# Nanobody design against Drosophila primo-2

The nanobody covers a surface made mostly of loops on low molecular weight phosphotyrosine protein phosphatase 2 (primo-2) from Drosophila melanogaster. One stretch presents a tryptophan, histidines and acidic side chains, and another carries an aspartate, adjacent tyrosines and an isoleucine. All structures here are computed, and every effect on binding is a prediction, not a measurement.

Target sequence: MGKRSQKSSVLMVCVGNLCRSPIAEAVMRDLVARAGLQGEWHVESAGIEDWHSGHQPDERALNVLARHNIEYNGKARVLAPEDFLEFDYIFAMDLSNLAALRRMAPKGTTAKLLILGNFGLKPDERIIEDPYYDIGEASFEEIYRQCSIACRNFLKQARLKQIM

Starting nanobody: EVQLVESGGGLVQPGGSLTLSCAASGSTFSRYALAWYRQAPGKKRELVAGITSGGRTVYMDSVKGRFTISRDNAKNSVYLQMNSLRAEDTAVYYCAAHTWSEPYGRLDYWGQGTLVTVSS

Here is the predicted structure of the unmutated complex.
């Protein structure tokens, strides 16, 4: 059993890959790095819609990440059928995202399609809402908080299963 | 650059209807995400409805079922049909365009606003 063939992989998904999923990706990647697990985890993000492929995230997302000392250099990309076979976990931010993932998943999908907020967030906070039309950065800071809790709880749970 | 001009505001009775229009100048209207925001006295400006370049819509909860956003790319216009109006809908309504420009990232353009007053 090769360690690279057993590398855990996470894909964070929102509609445009500009606001929520880049934050979730950045937070998860940062947590993995801080735990010394870069060789064991692969993290990406993607969008359901092909609106802005190739573009950097919303500057508000980048500003919130920078305030928390996280750099992000990723660019938006659209979700591809191969992702459902190549990733172990595909995380939706909200129920609309999850419904879209389920509709898009090809026959033979091996990825687990999950709501990110189900990991450690209170019931009334489990939906990570689309901030695209919000004014200012407050909703982006809230998304950062939600992602931080959820990614930390997910990583803890995943590592316990790997040990056991 | 784009300029946005709202029209259609006015005084209306509770239960009435009103259509807001926003005309845009500029050559890339079809690429913008468009939205209506409103600001009541003493309150922060809040999203009312949005529509992406691909036509996907979003609405604040209190207006769902009563308001409809639409766009007409041939006329460079976005509309807000407001039905079953309530006193709480009283606000200045703003048209906004959100776009992406390399290397500047997200750019937002705002109209000057149009007043909607719902009063008996």
């Amino acid at each position: 059993m090769g360690k690279r063939s057993q590398k855990s992989s996470v894909l964070m998904v929102c509609v445009g890959n500009l606001c929520r999923s880049p934050i979730a990706e950045a937070v998860m990647r940062d947590l993995v790095a801080r735990a010394g697990l870069q060789g064991e985890w692969h993290v990406e993000s993607a969008g359901i819609e092909d609106w802005h492929s190739g573009h950097q995230p919303d500057e508000r997302a980048l500003n919130v990440l920078a305030r928390h000392n996280i750099e992000y250099n990723g660019k938006a990309r659209v979700l591809a059928p191969e992702d459902f076979l190549e990733f172990d976990y595909i995380f939706a931010m909200d129920l609309s995202n999850l419904a879209a993932l389920r509709r898009m998943a090809p026959k033979g999908t091996t990825a687990k399609l999950l709501i990110l907020g189900n990991f450690g967030l209170k019931p009334d906070e489990r939906i990570i809402e689309d901030p695209y039309y919000d004014i200012g950065e407050a909703s982006f800071e809230e998304i950062y908080r939600q992602c931080s809790i959820a990614c930390r709880n997910f990583l803890k749970q995943a590592r316990l299963k790997q040990i056991m | 650059e784009v300029q946005l001009v709202e029209s259609g505001g006015g005084l209306v009775q509770p239960g009435g209807s009103l259509t807001l229009s926003c005309a845009a100048s500029g050559s890339t209207f079809s690429r913008y995400a468009l939205a209506w925001y409103r600001q009541a006295p003493g309150k922060k400006r809040e999203l009312v409805a949005g529509i992406t370049s691909g036509g996907r819509t979003v609405y604040m909860d209190s207006v769902k079922g009563r308001f409809t956003i639409s766009r007409d790319n041939a006329k460079n216009s976005v509309y807000l049909q407001m039905n079953s109006l309530r006193a709480e809908d009283t606000a200045v309504y703003y048209c906004a365009a959100h776009t992406w420009s390399e290397p500047y990232g997200r750019l937002d353009y705002w109209g000057q606003g149009t007043l909607v007053t719902v009063s008996s």

Numbering runs sequentially along each chain, without an antibody scheme. The starting nanobody cannot be placed reliably on the target.

## Trial 1: R31I/V58R/G105S

R31I/V58R/G105S leaves predicted binding unchanged. The changes remove a positive charge from CDR1, add one to CDR2 and replace a flexible CDR3 glycine. The placement remains uncertain, so there are no contacts to interpret, and the starting design stays.

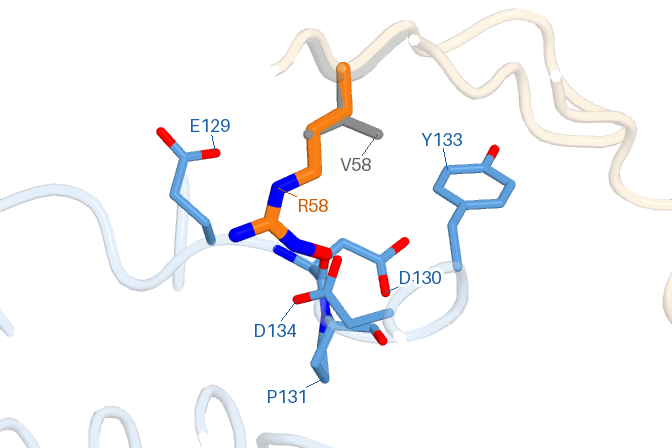
V58R near target Asp130 and Tyr133, with the old binder overlaid on the new pose, the old side chain gray, the new one orange and target residues blue. These views use one predicted model apiece and draw its polar contacts as dashes; the text follows the consensus of the predictions, so the two can differ.

## Trial 2: R31S/A33F/V58R

R31S/A33F/V58R scores as poorly as the start. Trading charge for an aromatic ring in CDR1, again alongside an arginine in CDR2, yields no dependable binding mode. None of the changes is kept.

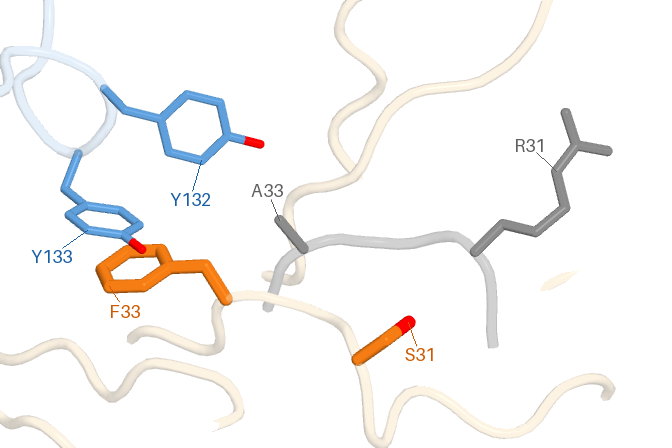
A33F and R31S with target Tyr132 and Tyr133.

## Trial 3: R56I/E102N

With R56I/E102N, predicted binding is unchanged. Removing a positive charge from CDR2 and a negative one from CDR3 leaves the nanobody's position unresolved, and the start remains the best design so far.

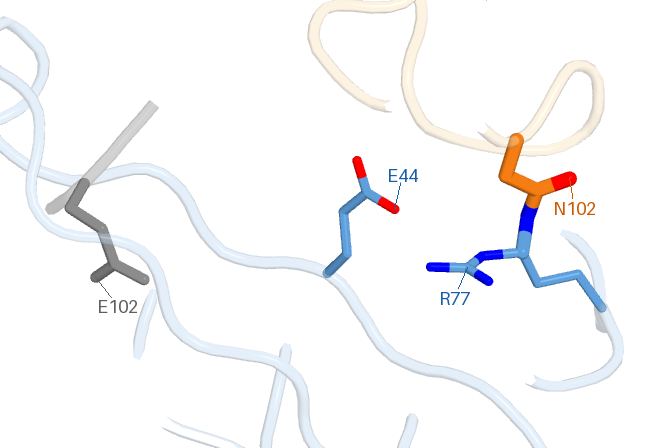
E102N with target Glu44 and Arg77, the old binder overlaid on the new pose.

## Trial 4: R31I/S53H/V58R

R31I/S53H/V58R outperforms the start in silico and becomes the best design so far. A credible complex now appears. In CDR2, His53 rests against target Trp51, and Arg58 hydrogen-bonds to the backbone of target Asp130. Ile31 in CDR1 makes no consistent contact.

A ring offers the target's tryptophan more packing surface than serine does, which may explain the gain. However, trial 1 shares R31I/V58R but also carries G105S, so the comparison cannot separate gaining histidine from keeping glycine.

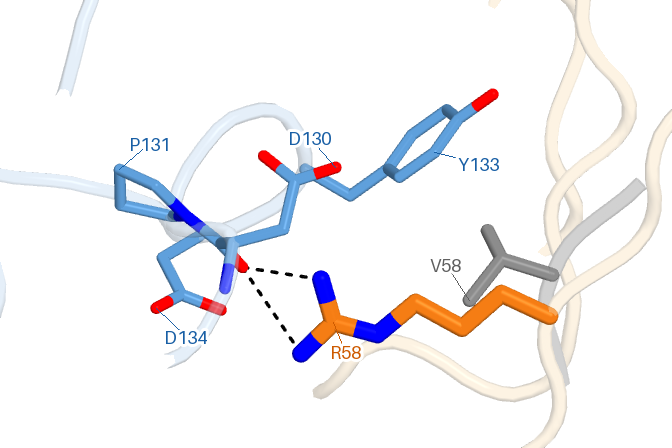
V58R with target Asp130, Pro131, Tyr133 and Asp134.

## Trial 5: A33F/G50M/G54M/R106E

A33F/G50M/G54M/R106E is predicted to destabilize the complex severely and is discarded. Beforehand, CDR3 Arg106 forms a salt bridge with target Asp58, packs against target Tyr132 and hydrogen-bonds to its backbone. Glutamate could repel that aspartate, despite the nearby target Arg60.

Binder Ala33, Gly50 and Gly54 lie by target Tyr132, Tyr133 and Trp51 respectively, where larger side chains may not fit. The variant has no reliable placement, and charge reversal, crowding or both could be responsible.

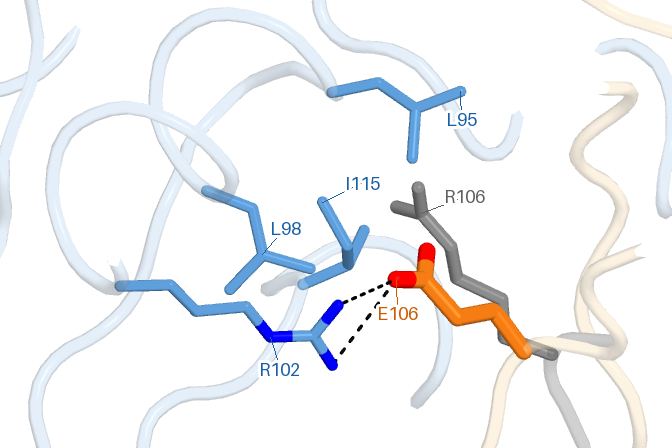
R106E with target Leu95, Leu98 and Arg102, the old binder overlaid on the new pose.

## Trial 6: A35E/R58Y/H98I

A35E/R58Y/H98I scores far below the best design so far and is dropped. Before the changes, binder Ala35 sits against target Tyr133, and CDR3 His98 against both target Tyr132 and Tyr133. Afterward, no trustworthy pose remains. Glutamate may bury a charge beside these rings, isoleucine lacks histidine's flat face, and tyrosine may not reproduce binder Arg58's hydrogen bond. The effects cannot be separated.

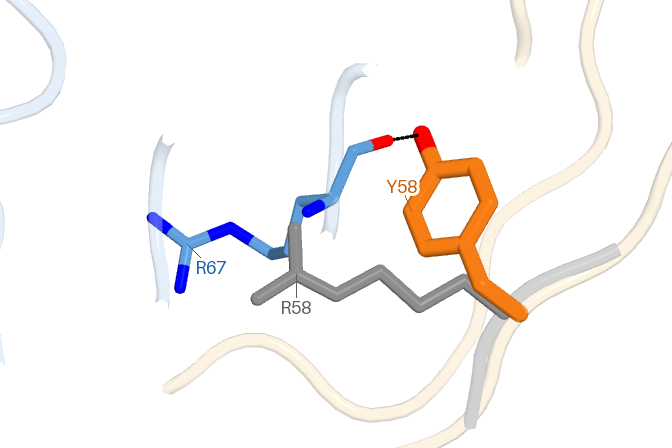
R58Y with target Arg67, the old binder overlaid on the new pose.

## Trial 7: A33S/H53Y/Y104S/L107T

With A33S/H53Y/Y104S/L107T, predicted binding is greatly improved, and all four changes carry forward. CDR1 Ser33 keeps alanine's packing against target Tyr132, adds a hydrogen bond to it and also reaches target Tyr133. Binder Tyr53 takes over histidine's contact with target Trp51. In CDR3, position 104 only grazes the target and position 107 has no lasting contact, before or after.

Elsewhere, binder Tyr32 gains packing against target Trp51 and His52, and binder Arg58 gains a salt bridge with target Asp130. The nanobody seems to sit more snugly across both stretches, though no single change can take the credit.

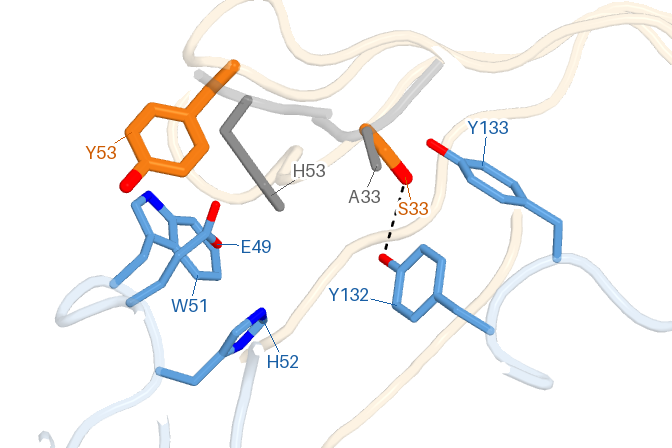
A33S and H53Y with target Trp51, His52, Tyr132 and Tyr133.

## Trial 8: S30Y/Y32F/W100R

S30Y/Y32F/W100R is predicted to be very harmful and is not kept. In the best design so far, CDR3 Trp100 spreads over target Leu18, Trp51, His52, His55, Pro57 and Asp58. CDR1 Tyr32 hydrogen-bonds to target Glu49, while binder Ser30 just brushes target Trp51.

The variant cannot be positioned with confidence. Phenylalanine lacks tyrosine's hydroxyl, and arginine is probably a poor substitute for a broad indole ring. Added bulk at binder position 30 may also contribute.

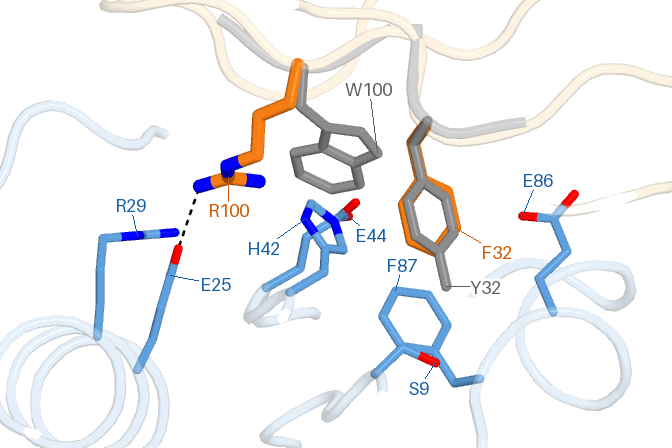
W100R and Y32F with target Glu25, Arg29, His42 and Glu44, the old binder overlaid on the new pose.

## Trial 9: F29S/S33A

F29S/S33A leaves predicted binding essentially unchanged, so the trial 7 design stays. In CDR1, Ser29 lightly touches target Trp51, whereas phenylalanine has no regular contact. Binder Ala33 keeps its packing against target Tyr133 but loses serine's contacts with target Tyr132. The backbone hydrogen bond from binder Ile51 to target Tyr133 also disappears, while binder Trp100 picks up target Gln56. The serine's hydrogen bond therefore looks dispensable.

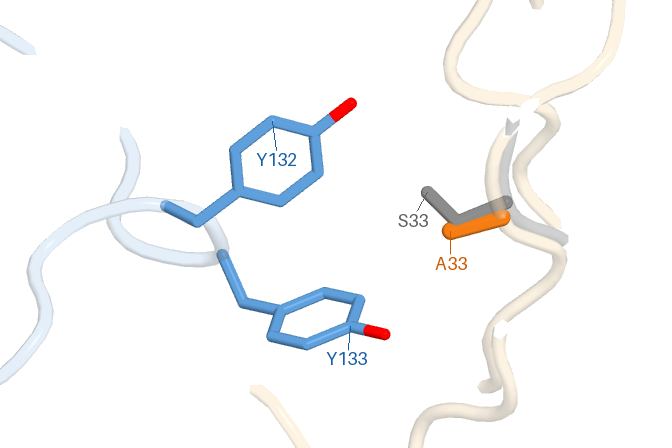
S33A with target Tyr132 and Tyr133.

## Trial 10: F29W/G50A/H98V/W100Q

After F29W/G50A/H98V/W100Q, predicted binding is sharply reduced, and the changes are discarded. CDR3 gives up the His98 ring that meets the target's tyrosine pair and the Trp100 ring that covers the patch around target Trp51. Losing both plausibly explains why no convincing complex forms, although enlarging binder positions 29 and 50 could matter too.

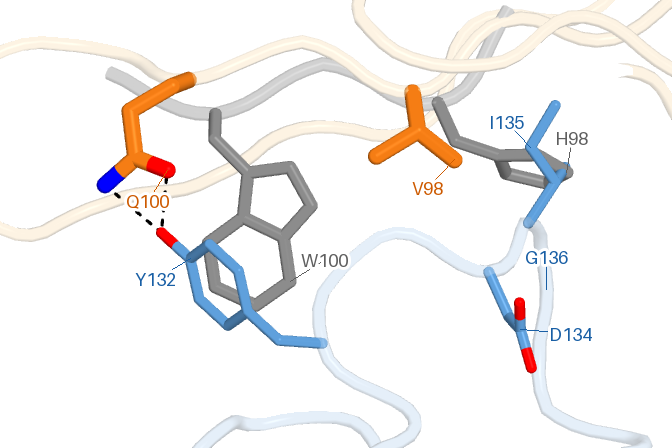
W100Q and H98V with target Tyr132, Asp134 and Ile135, the old binder overlaid on the new pose.

## Trial 11: S33A/D61K/T107E

S33A/D61K/T107E is predicted to be harmless but brings no clear gain, and is not adopted. Binder Ala33 again lets go of target Tyr132 while staying against target Tyr133. Binder Arg58 and Trp100 add packing with target Asp130 and Gln56 respectively. Framework position 61 and CDR3 position 107 make no persistent contact in either form, which probably explains why their new charges are tolerated.

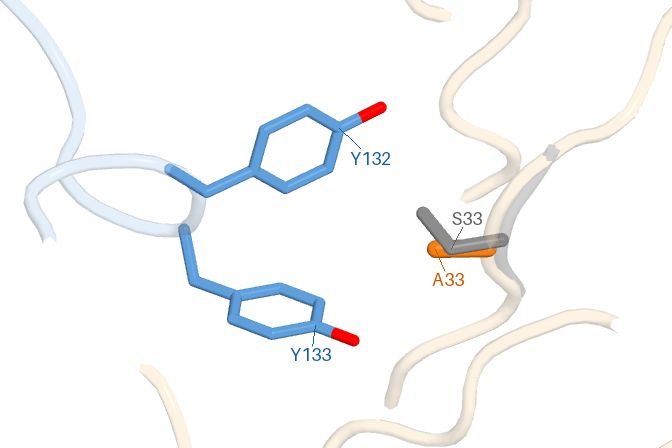
S33A beside target Tyr132 and Tyr133.

## Trial 12: F29V/S30R/S33A/R58K

F29V/S30R/S33A/R58K scores above the best design so far and replaces it. CDR2 Lys58 preserves arginine's hydrogen bond to the backbone of target Asp130 and its packing against target Tyr133, but not the salt bridge. In CDR1, position 29 still lacks a stable contact, position 30 still skims target Trp51, and Ala33 retains only target Tyr133.

Binder Trp100 gains target Gln56 but loses target Leu18 and His52. These contacts do not explain the improvement, though they suggest that the lost salt bridge is not essential.

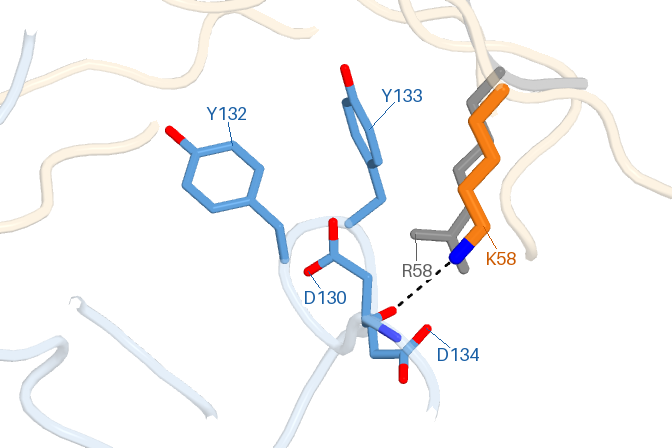
R58K with target Asp130, Tyr132, Tyr133 and Asp134.

## Trial 13: Y32Q

Y32Q underperforms the best design so far in silico and is rejected. At this CDR1 position, glutamine still lies against target Trp51 and His52, but loses tyrosine's hydrogen bond to target Glu49 and its packing with target Glu49 and Tyr132.

Binder His98 and Trp100 also lose some packing, while binder Ala33, Thr52 and Tyr53 gain some. This lone change isolates the tyrosine's value, which likely comes from a rigid ring that bridges both target stretches and positions its hydroxyl.

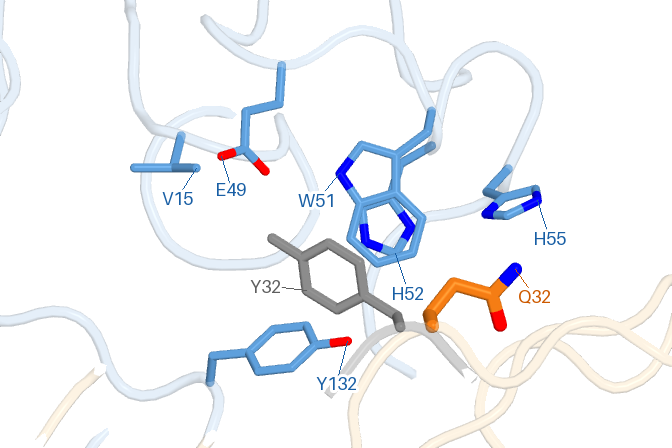
Y32Q with target Glu49, Trp51, His52 and Tyr132.

## Trial 14: V29F/G54S/S104H

With V29F/G54S/S104H, predicted binding is about the same, and the changes are not retained. Binder Phe29, like valine, finds no steady partner. CDR2 Ser54 adds only a glancing contact with target Glu49, and CDR3 His104 grazes target Gln56 as serine does. Binder Tyr53 gains packing against target Trp51 while binder Trp100 loses target Trp51 and Gln56, shifts that may offset each other.

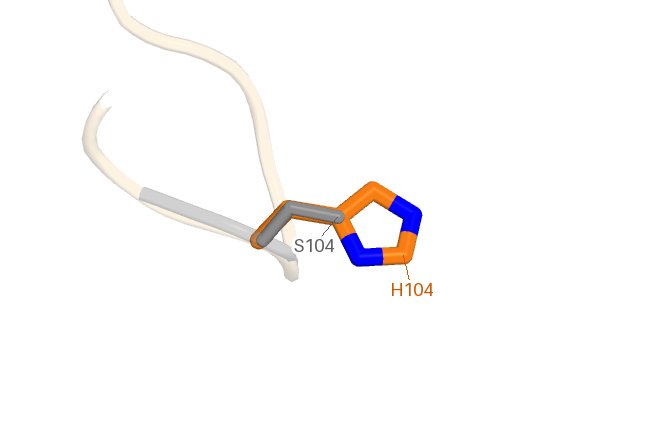
S104H, with no target residue close enough to be drawn.

## The best design and what the target wants

The trial 12 design is the best overall, scoring far above the start with a confidently predicted interface. It carries F29V/S30R/R31I/S53Y/V58K/Y104S/L107T.

Final nanobody: EVQLVESGGGLVQPGGSLTLSCAASGSTVRIYALAWYRQAPGKKRELVAGITYGGRTKYMDSVKGRFTISRDNAKNSVYLQMNSLRAEDTAVYYCAAHTWSEPSGRTDYWGQGTLVTVSS

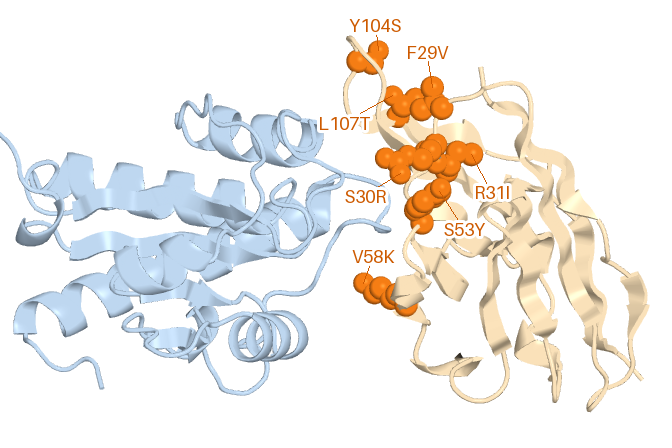
The whole final complex, with the target pale blue, the binder pale orange and side chains that differ from the start as orange spheres.

The predictions favor rings against the target's aromatic loops. Binder Tyr32 has the most direct support, linking target Glu49, Trp51, His52 and Tyr132. Binder Trp100 covers target Trp51, His55 and Gln56, and binder His98 meets the tyrosine pair. Introducing histidine and then tyrosine at binder position 53 accompanies gains, although its contact does not persist in the final model.

Around target Tyr133, the models favor small side chains at binder positions 33, 35 and 50, and lysine or arginine at binder position 58 to reach the backbone of target Asp130. Framework Tyr37, Arg45, Leu47 and Trp110 supply packing around target Tyr133 and Ile135, and binder Arg56 and Arg106 pair with target Glu49 and Asp58 respectively. None of these is tested alone.

The predictions argue against replacing binder Tyr32 with glutamine. From grouped changes only, they also disfavor removing the rings at binder positions 98 and 100, crowding the small positions, and reversing the charge of binder Arg106. Peripheral binder positions 29, 61, 104 and 107 appear to leave the most room for variation.